Substitutions in a minibinder against a DUF2283 domain-containing protein

The target is a small protein containing DUF2283, a domain of unknown function. Its site combines an exposed strand edge with a neighbouring, largely hydrophobic surface. The 93-residue minibinder pairs its first strand with that edge and lays its second helix alongside. All structures and changes in binding described here come from computation, not experiment.

Target sequence: MAIADIQEYLKLIPAVNRAPQHAVWLTYDAEADTLYVNYKKPSHATDSEMTDDDVIVRYEGEEIIGFTVLHASKRLKKTA

Starting binder: RKIRFTIIIFFKKNDKMKKAIDKNYKKTKKKLKKTFKGKSDKIKVKEPRSVKGPDGDPMDILEYEFEPDNDDDAELPILIIFLSLLEFIKINN

Computed backbone of the complex, before any changes:
């Protein structure tokens, strides 16, 4: 099995090093096929953006405080 | 002085996933122990458990704790956990 699409997450994972509580909360909602990732709780996003890869990035000021992976079950199949 | 990271995964209610969650836990634990080879006291993996979520619905929880060698080394364990979770989701959804 090839993990071809990890690049879309490599930009978001380094934010864990600035997580203020040294914790990551992940929640998977099977009905929505959506995976929520939070680097801070409570989180009060001031901005959000959808990437071209259906990932919603949440910000508090300029800090990434989490991201949401839409269509989570479809993520690991992309090969060359 | 010492930084300990906690990663907590919540699975919203799905009775069919209970065995699969346990399998993901064992697979992820094995990968993390390989990453922390020779440093097994730097990683703590808790047994899977169930709790009541905010809406009263049961949730299953996986929890991992680790001490990276320095503040910038948290990325690899997080990436391993995240990718293992995506693989689990693909297989079981």
């Amino acid at each position: 099995m090839a993990i071809a699409d990890i690049q879309e997450y490599l930009k978001l994972i380094p934010a864990v090093n600035r997580a203020p509580q040294h914790a990551v909360w992940l929640t998977y909602d099977a009905e929505a096929d959506t995976l929520y990732v939070n680097y801070k709780k409570p989180s009060h996003a001031t901005d959000s953006e959808m990437t071209d890869d259906d990932v919603i990035v949440r910000y508090e000021g300029e800090e990434i405080i989490g991201f949401t992976v839409l269509h989570a079950s479809k993520r690991l199949k992309k090969t060359a | 002085r010492k930084i300990r990271f906690t990663i907590i995964i919540f699975f919203k209610k799905n009775d069919k996933m209970k065995k699969a969650i346990d399998k993901n836990y064992k697979k992820t634990k094995k990968k993390l122990k390989k990453t922390f080879k020779g440093k097994s006291d730097k990683i703590k993996v808790k047994e899977p458990r169930s709790v009541k979520g905010p809406d009263g619905d049961p949730m299953d929880i996986l929890e991992y704790e680790f001490e990276p060698d320095n503040d910038d080394d948290a990325e690899l364990p997080i990436l391993i956990i995240f990718l293992s979770l995506l693989e689990f989701i693909k297989i079981n959804n």

Each round modifies the current lead, initially this starting binder, and is compared with it. Substitutions carry forward only when they produce a new lead. Substituted residues always belong to the binder, and the residues they touch belong to the target.

Round 1 changes Phe5 to Ile and Asn93 to Gln. Phe5 rests on Val16 and His22, while Asn93 hydrogen-bonds to Tyr28 and touches Ser73. Predicted binding is about the same. Gln93 adds Asp33 and a hydrogen bond to the Ala30 backbone, but Ile5 only grazes the target, so gain and loss may cancel.

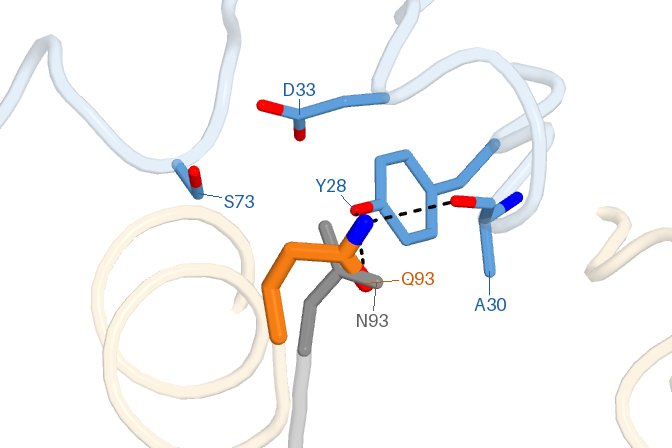
Asn93 to Gln near Tyr28, Ala30, Asp33 and Ser73, with the old side chain gray, the new one orange and target residues blue. Each close-up shows one of several predicted models, with close polar atoms joined by dashes; the text goes by what most predictions agree on, which may be fewer bonds.

Round 2 substitutes Ile9 to Leu, beside Leu26, and Ile89 to Tyr, where the isoleucine meets Tyr28, Ala72 and Ser73. The variant ranks far worse. Leu9 still touches Leu26, but Tyr89 keeps only Tyr28, and two backbone hydrogen bonds to that residue disappear. The bulky ring may pry the strands apart, though Leu9 could also be responsible.

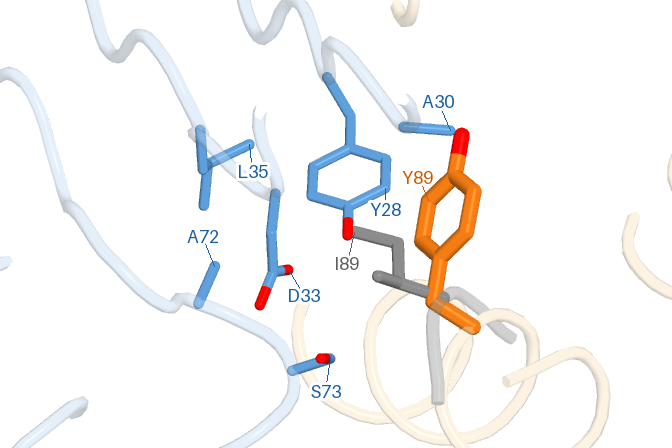
Ile89 to Tyr, with target Tyr28, Ala72 and Ser73.

In round 3 the substitutions are Asp72 to Ile and Glu75 to Leu. Asp72 brushes Asn17, while Glu75 hydrogen-bonds to it and touches Pro14. The ranking hardly moves. Ile72 finds no consistent partner, and Leu75 lies against Ile13 and Pro14, perhaps making up for the lost hydrogen bond.

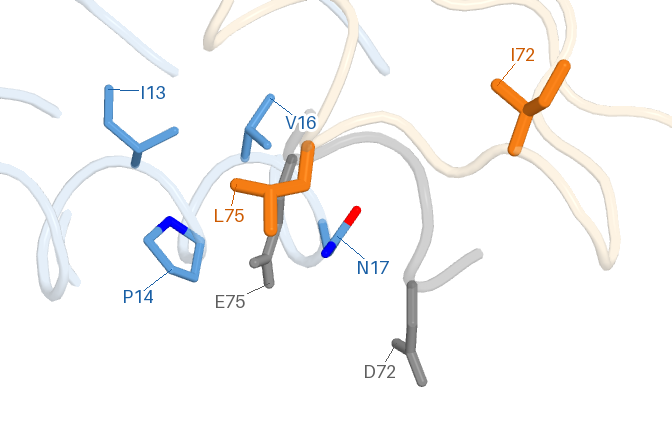
Glu75 to Leu and Asp72 to Ile, near target Ile13, Pro14 and Asn17.

Round 4 pairs Ile3 to Tyr, next to His22, with Phe82 to Val, whose original ring contacts Tyr9, Leu35, Phe67 and Val69. The prediction is essentially level. Tyr3 retains His22, while Val82 scarcely reaches Tyr9. New contacts from binder Phe5 might offset this loss.

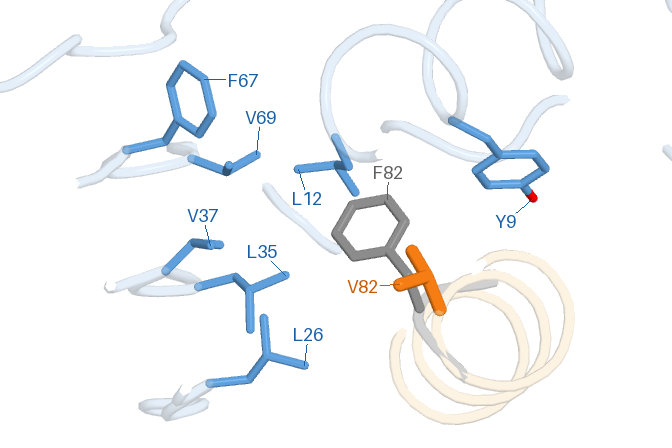
Phe82 to Val, with target Tyr9, Leu35, Phe67 and Val69.

Round 5 tries Ile7 to His, at a strand position that leans on Val24. Predicted binding is weaker. His7 still meets Val24, but the binder helix loses contacts with Pro14, Leu35 and Tyr9. A polar ring probably fits poorly among these hydrophobic groups.

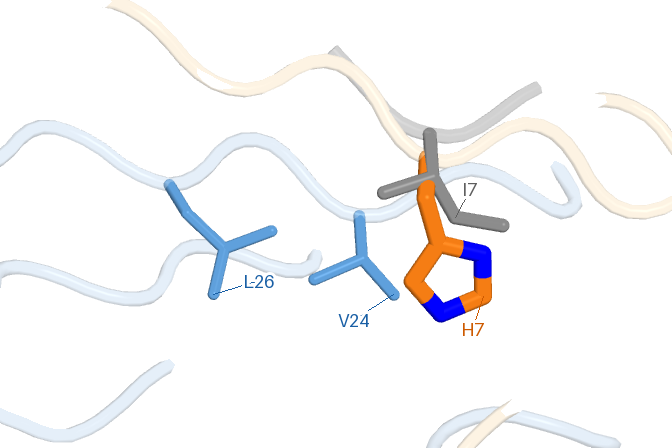
Ile7 to His, beside target Val24 and Leu26.

Round 6 combines Ile8 to Gln with Glu75 to Arg. Ile8 touches Trp25 and makes backbone hydrogen bonds to Val24 and Leu26; Glu75 contacts Pro14 and Asn17. The variant ranks about level. Gln8 preserves its contacts and adds a hydrogen bond to Trp25, while Arg75 touches Ile13 and Asn17. Charge at position 75 seems to matter little.

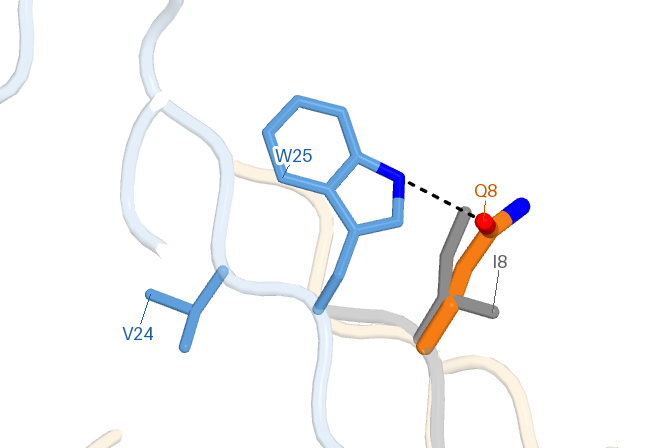
Ile8 to Gln, beside target Val24 and Trp25.

Round 7 changes Leu85 to Gly, where the leucine sits against Leu26 and Leu35. This is a far poorer predicted binder, with no reliably placed complex. Glycine removes the hydrophobic side chain and tends to destabilize helices, and either effect could explain the drop.

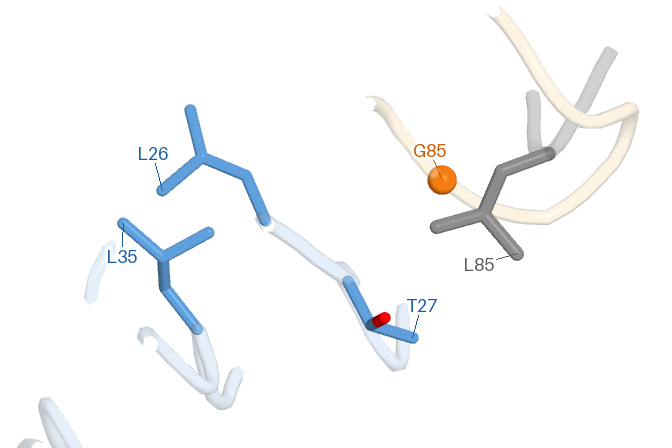
Leu85 to Gly, with target Leu26, Thr27 and Leu35.

Round 8 makes the substitution Ile78 to Leu, facing Ile13 and Val16. Predicted binding barely changes. Leu78 touches the same pair, as might be expected of a side chain of equal size.

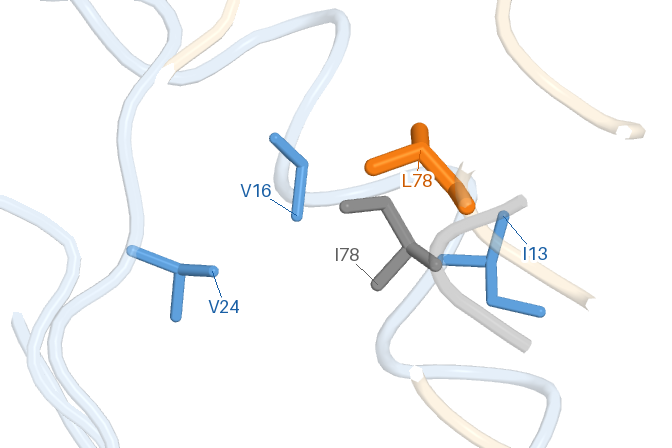
Ile78 to Leu, with target Ile13, Val16 and Val24.

Round 9 brings Ile9 to His and Leu86 to Lys. Ile9 contacts Leu26, and Leu86 contacts Tyr9 and Leu76. The design comes out far behind in the prediction, and its placement on the target becomes uncertain. Burying polar or charged groups is a plausible cost, but the two substitutions cannot be separated.

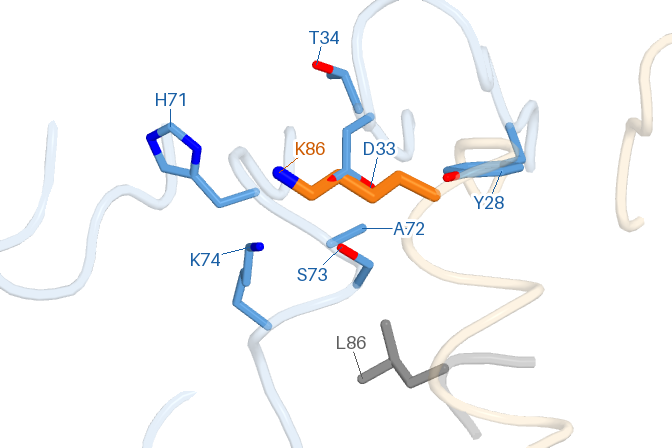
Leu86 to Lys, overlaid on the earlier design's pose, with target Tyr28, Ala72 and Ser73.

Round 10 tests Phe82 to Ile and Lys90 to Ile. Phe82 spans Tyr9, Leu35, Phe67 and Val69, and Lys90 lies along Leu76 and Lys77. The ranking is much the same. Ile90 keeps both partners, while Ile82 touches only Leu12. Again, the ring at position 82 appears less important than its contacts suggest.

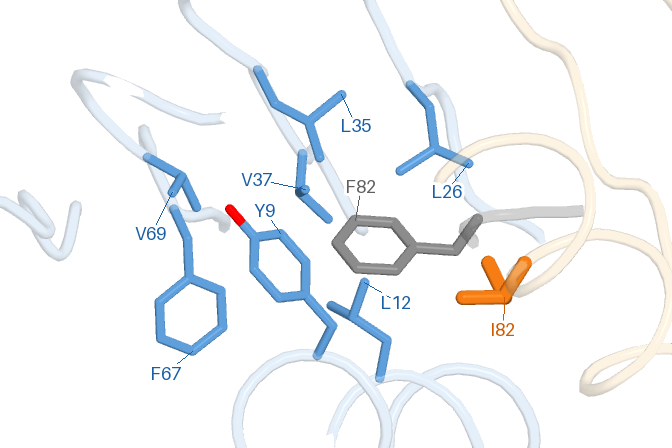
Phe82 to Ile, with target Tyr9, Leu12, Leu35 and Phe67.

Round 11 substitutes Ile89 to Leu, against Tyr28, Ala72 and Ser73. The prediction shows no real difference. Leu89 holds all three contacts, unlike the earlier tyrosine, suggesting that this space suits a medium-sized aliphatic group.

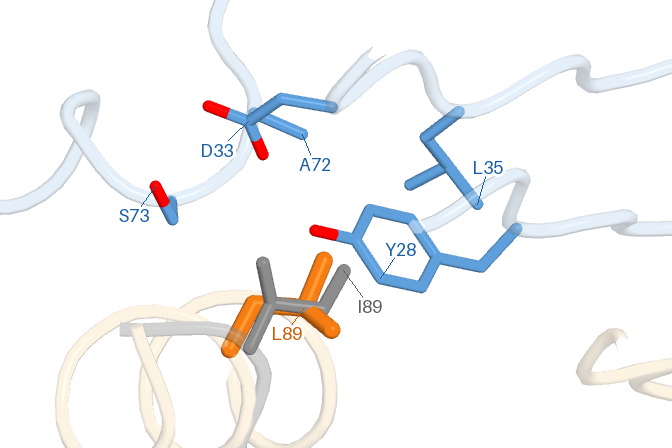
Ile89 to Leu, with target Tyr28, Ala72 and Ser73.

Round 12 joins Phe10 to Tyr with Ile78 to Phe. Phe10 covers Trp25 and Thr27 and pairs its backbone with Leu26 and Tyr28; Ile78 touches Ile13 and Val16. Predicted binding is stronger, making this the current lead. Tyr10 keeps the pairing and Thr27, while Phe78 adds Val24, Leu26 and Tyr39. The ring may fill unused space, although this round alone cannot assign credit.

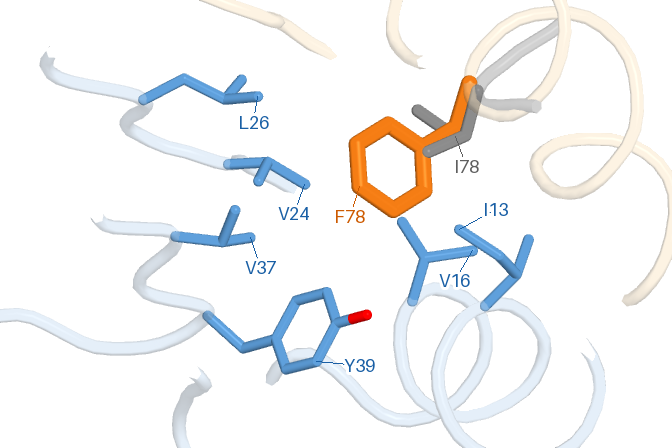
Ile78 to Phe, with target Ile13, Val16, Val24, Leu26 and Tyr39.

Round 13 changes Lys13 to Val, at a loop position that forms a salt bridge with Glu31. The variant ranks better and becomes the current lead. Val13 settles against Tyr28 and Ala30, and binder Lys12 gains a backbone hydrogen bond to Ala30. The extended pairing and new packing probably outweigh the salt bridge.

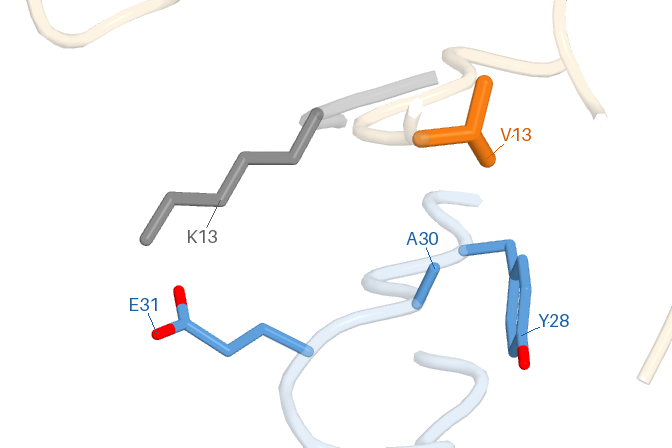
Lys13 to Val, with target Tyr28, Ala30 and Glu31.

Round 14 tries Thr6 to Tyr, where the backbone hydrogen-bonds to His22 and Val24. Predicted binding stays about level. Tyr6 keeps both bonds and touches Ala23, so the backbone seems to do most of the work here.

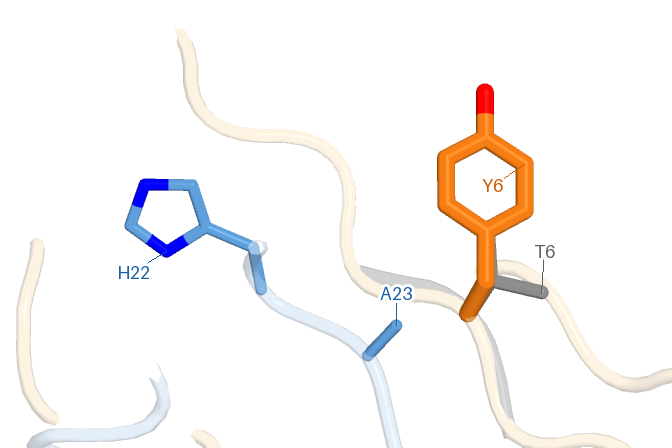
Thr6 to Tyr, beside target His22 and Ala23.

Round 15 reverts Phe78 to Ile, where the ring contacts Ile13, Val16, Val24, Leu26 and Tyr39. Predicted binding is far weaker. Ile78 reaches only Ile13 and Val16. Because Tyr10 remains, this isolates the value of Phe78, which likely comes from bridging the target's helix and sheet.

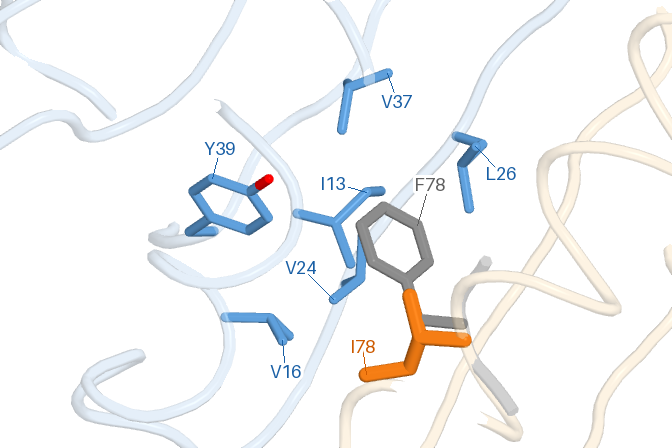
Phe78 to Ile, with target Ile13, Val16, Val24, Leu26 and Tyr39.

Round 16 combines Phe5 to Tyr with Glu75 to Ser. In the current lead, Phe5 touches Val16, His22, Ala23 and Val24, while Glu75 touches Ile13 and Pro14 and hydrogen-bonds to Asn17. The pair comes out ahead in the prediction and gives a new lead. Tyr5 retains Val16 and His22, and Ser75 bonds to Asn17, as binder Asp73 and the Ala74 backbone now do too. The small serine may let the helix sit closer, but either substitution could contribute.

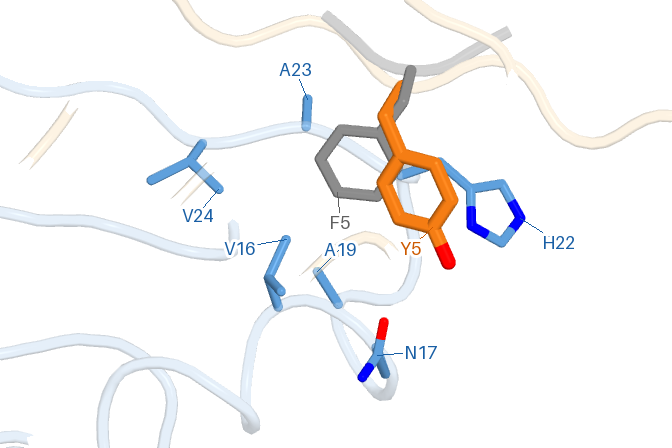
Phe5 to Tyr, with target Val16, Asn17, His22 and Val24.

Round 17 substitutes Ile8 to Tyr, at the position that touches Trp25 and pairs with Val24 and Leu26. It ranks worse. Tyr8 keeps all these contacts, though binder Leu83 loses target Ile6. The local contacts do not explain the decline.

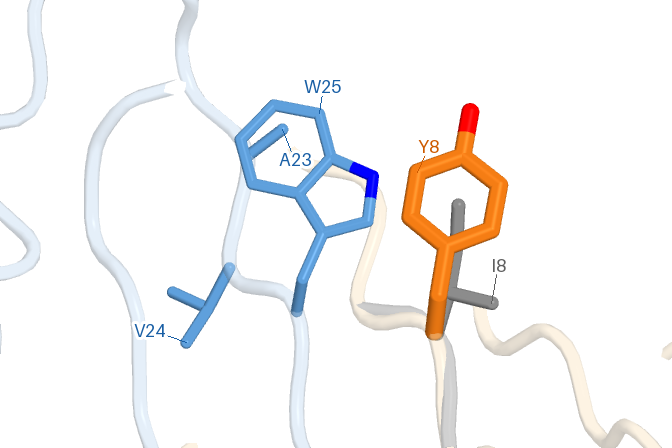
Ile8 to Tyr, with target Ala23, Val24 and Trp25.

The best design is the round 16 lead, carrying Phe5 to Tyr, Phe10 to Tyr, Lys13 to Val, Glu75 to Ser and Ile78 to Phe. It is a far better predicted binder than the start, with a confidently modelled interface.

Final binder: RKIRYTIIIYFKVNDKMKKAIDKNYKKTKKKLKKTFKGKSDKIKVKEPRSVKGPDGDPMDILEYEFEPDNDDDASLPFLIIFLSLLEFIKINN

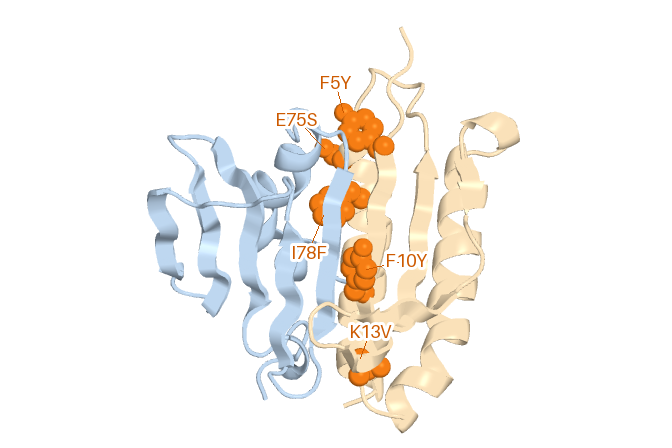
The final complex, with the target pale blue, the binder pale orange and side chains that differ from the start as orange spheres.

The predictions favor a binder strand whose positions 6, 8, 10 and 12 pair with the target backbone from His22 to Ala30, followed by valine at 13 against Tyr28 and Ala30. They favor hydrophobic side chains at binder positions 7 and 9, facing Val24 and Leu26. On the binder helix, they favor phenylalanine at 78, reaching from Ile13 to Tyr39, leucine at 85 over Leu26 and Leu35, and isoleucine or leucine at 89. Position 82 tolerates smaller hydrophobic groups in the pairs tried. Tyrosine at 5 and serine at 75, beside target Asn17, are favored together.

The predictions disfavor shrinking 78, glycine at 85, histidine at 7 and tyrosine at 8. On evidence from paired substitutions only, they also argue against replacing Ile9, placing a charge at 86 or putting a bulky ring at 89.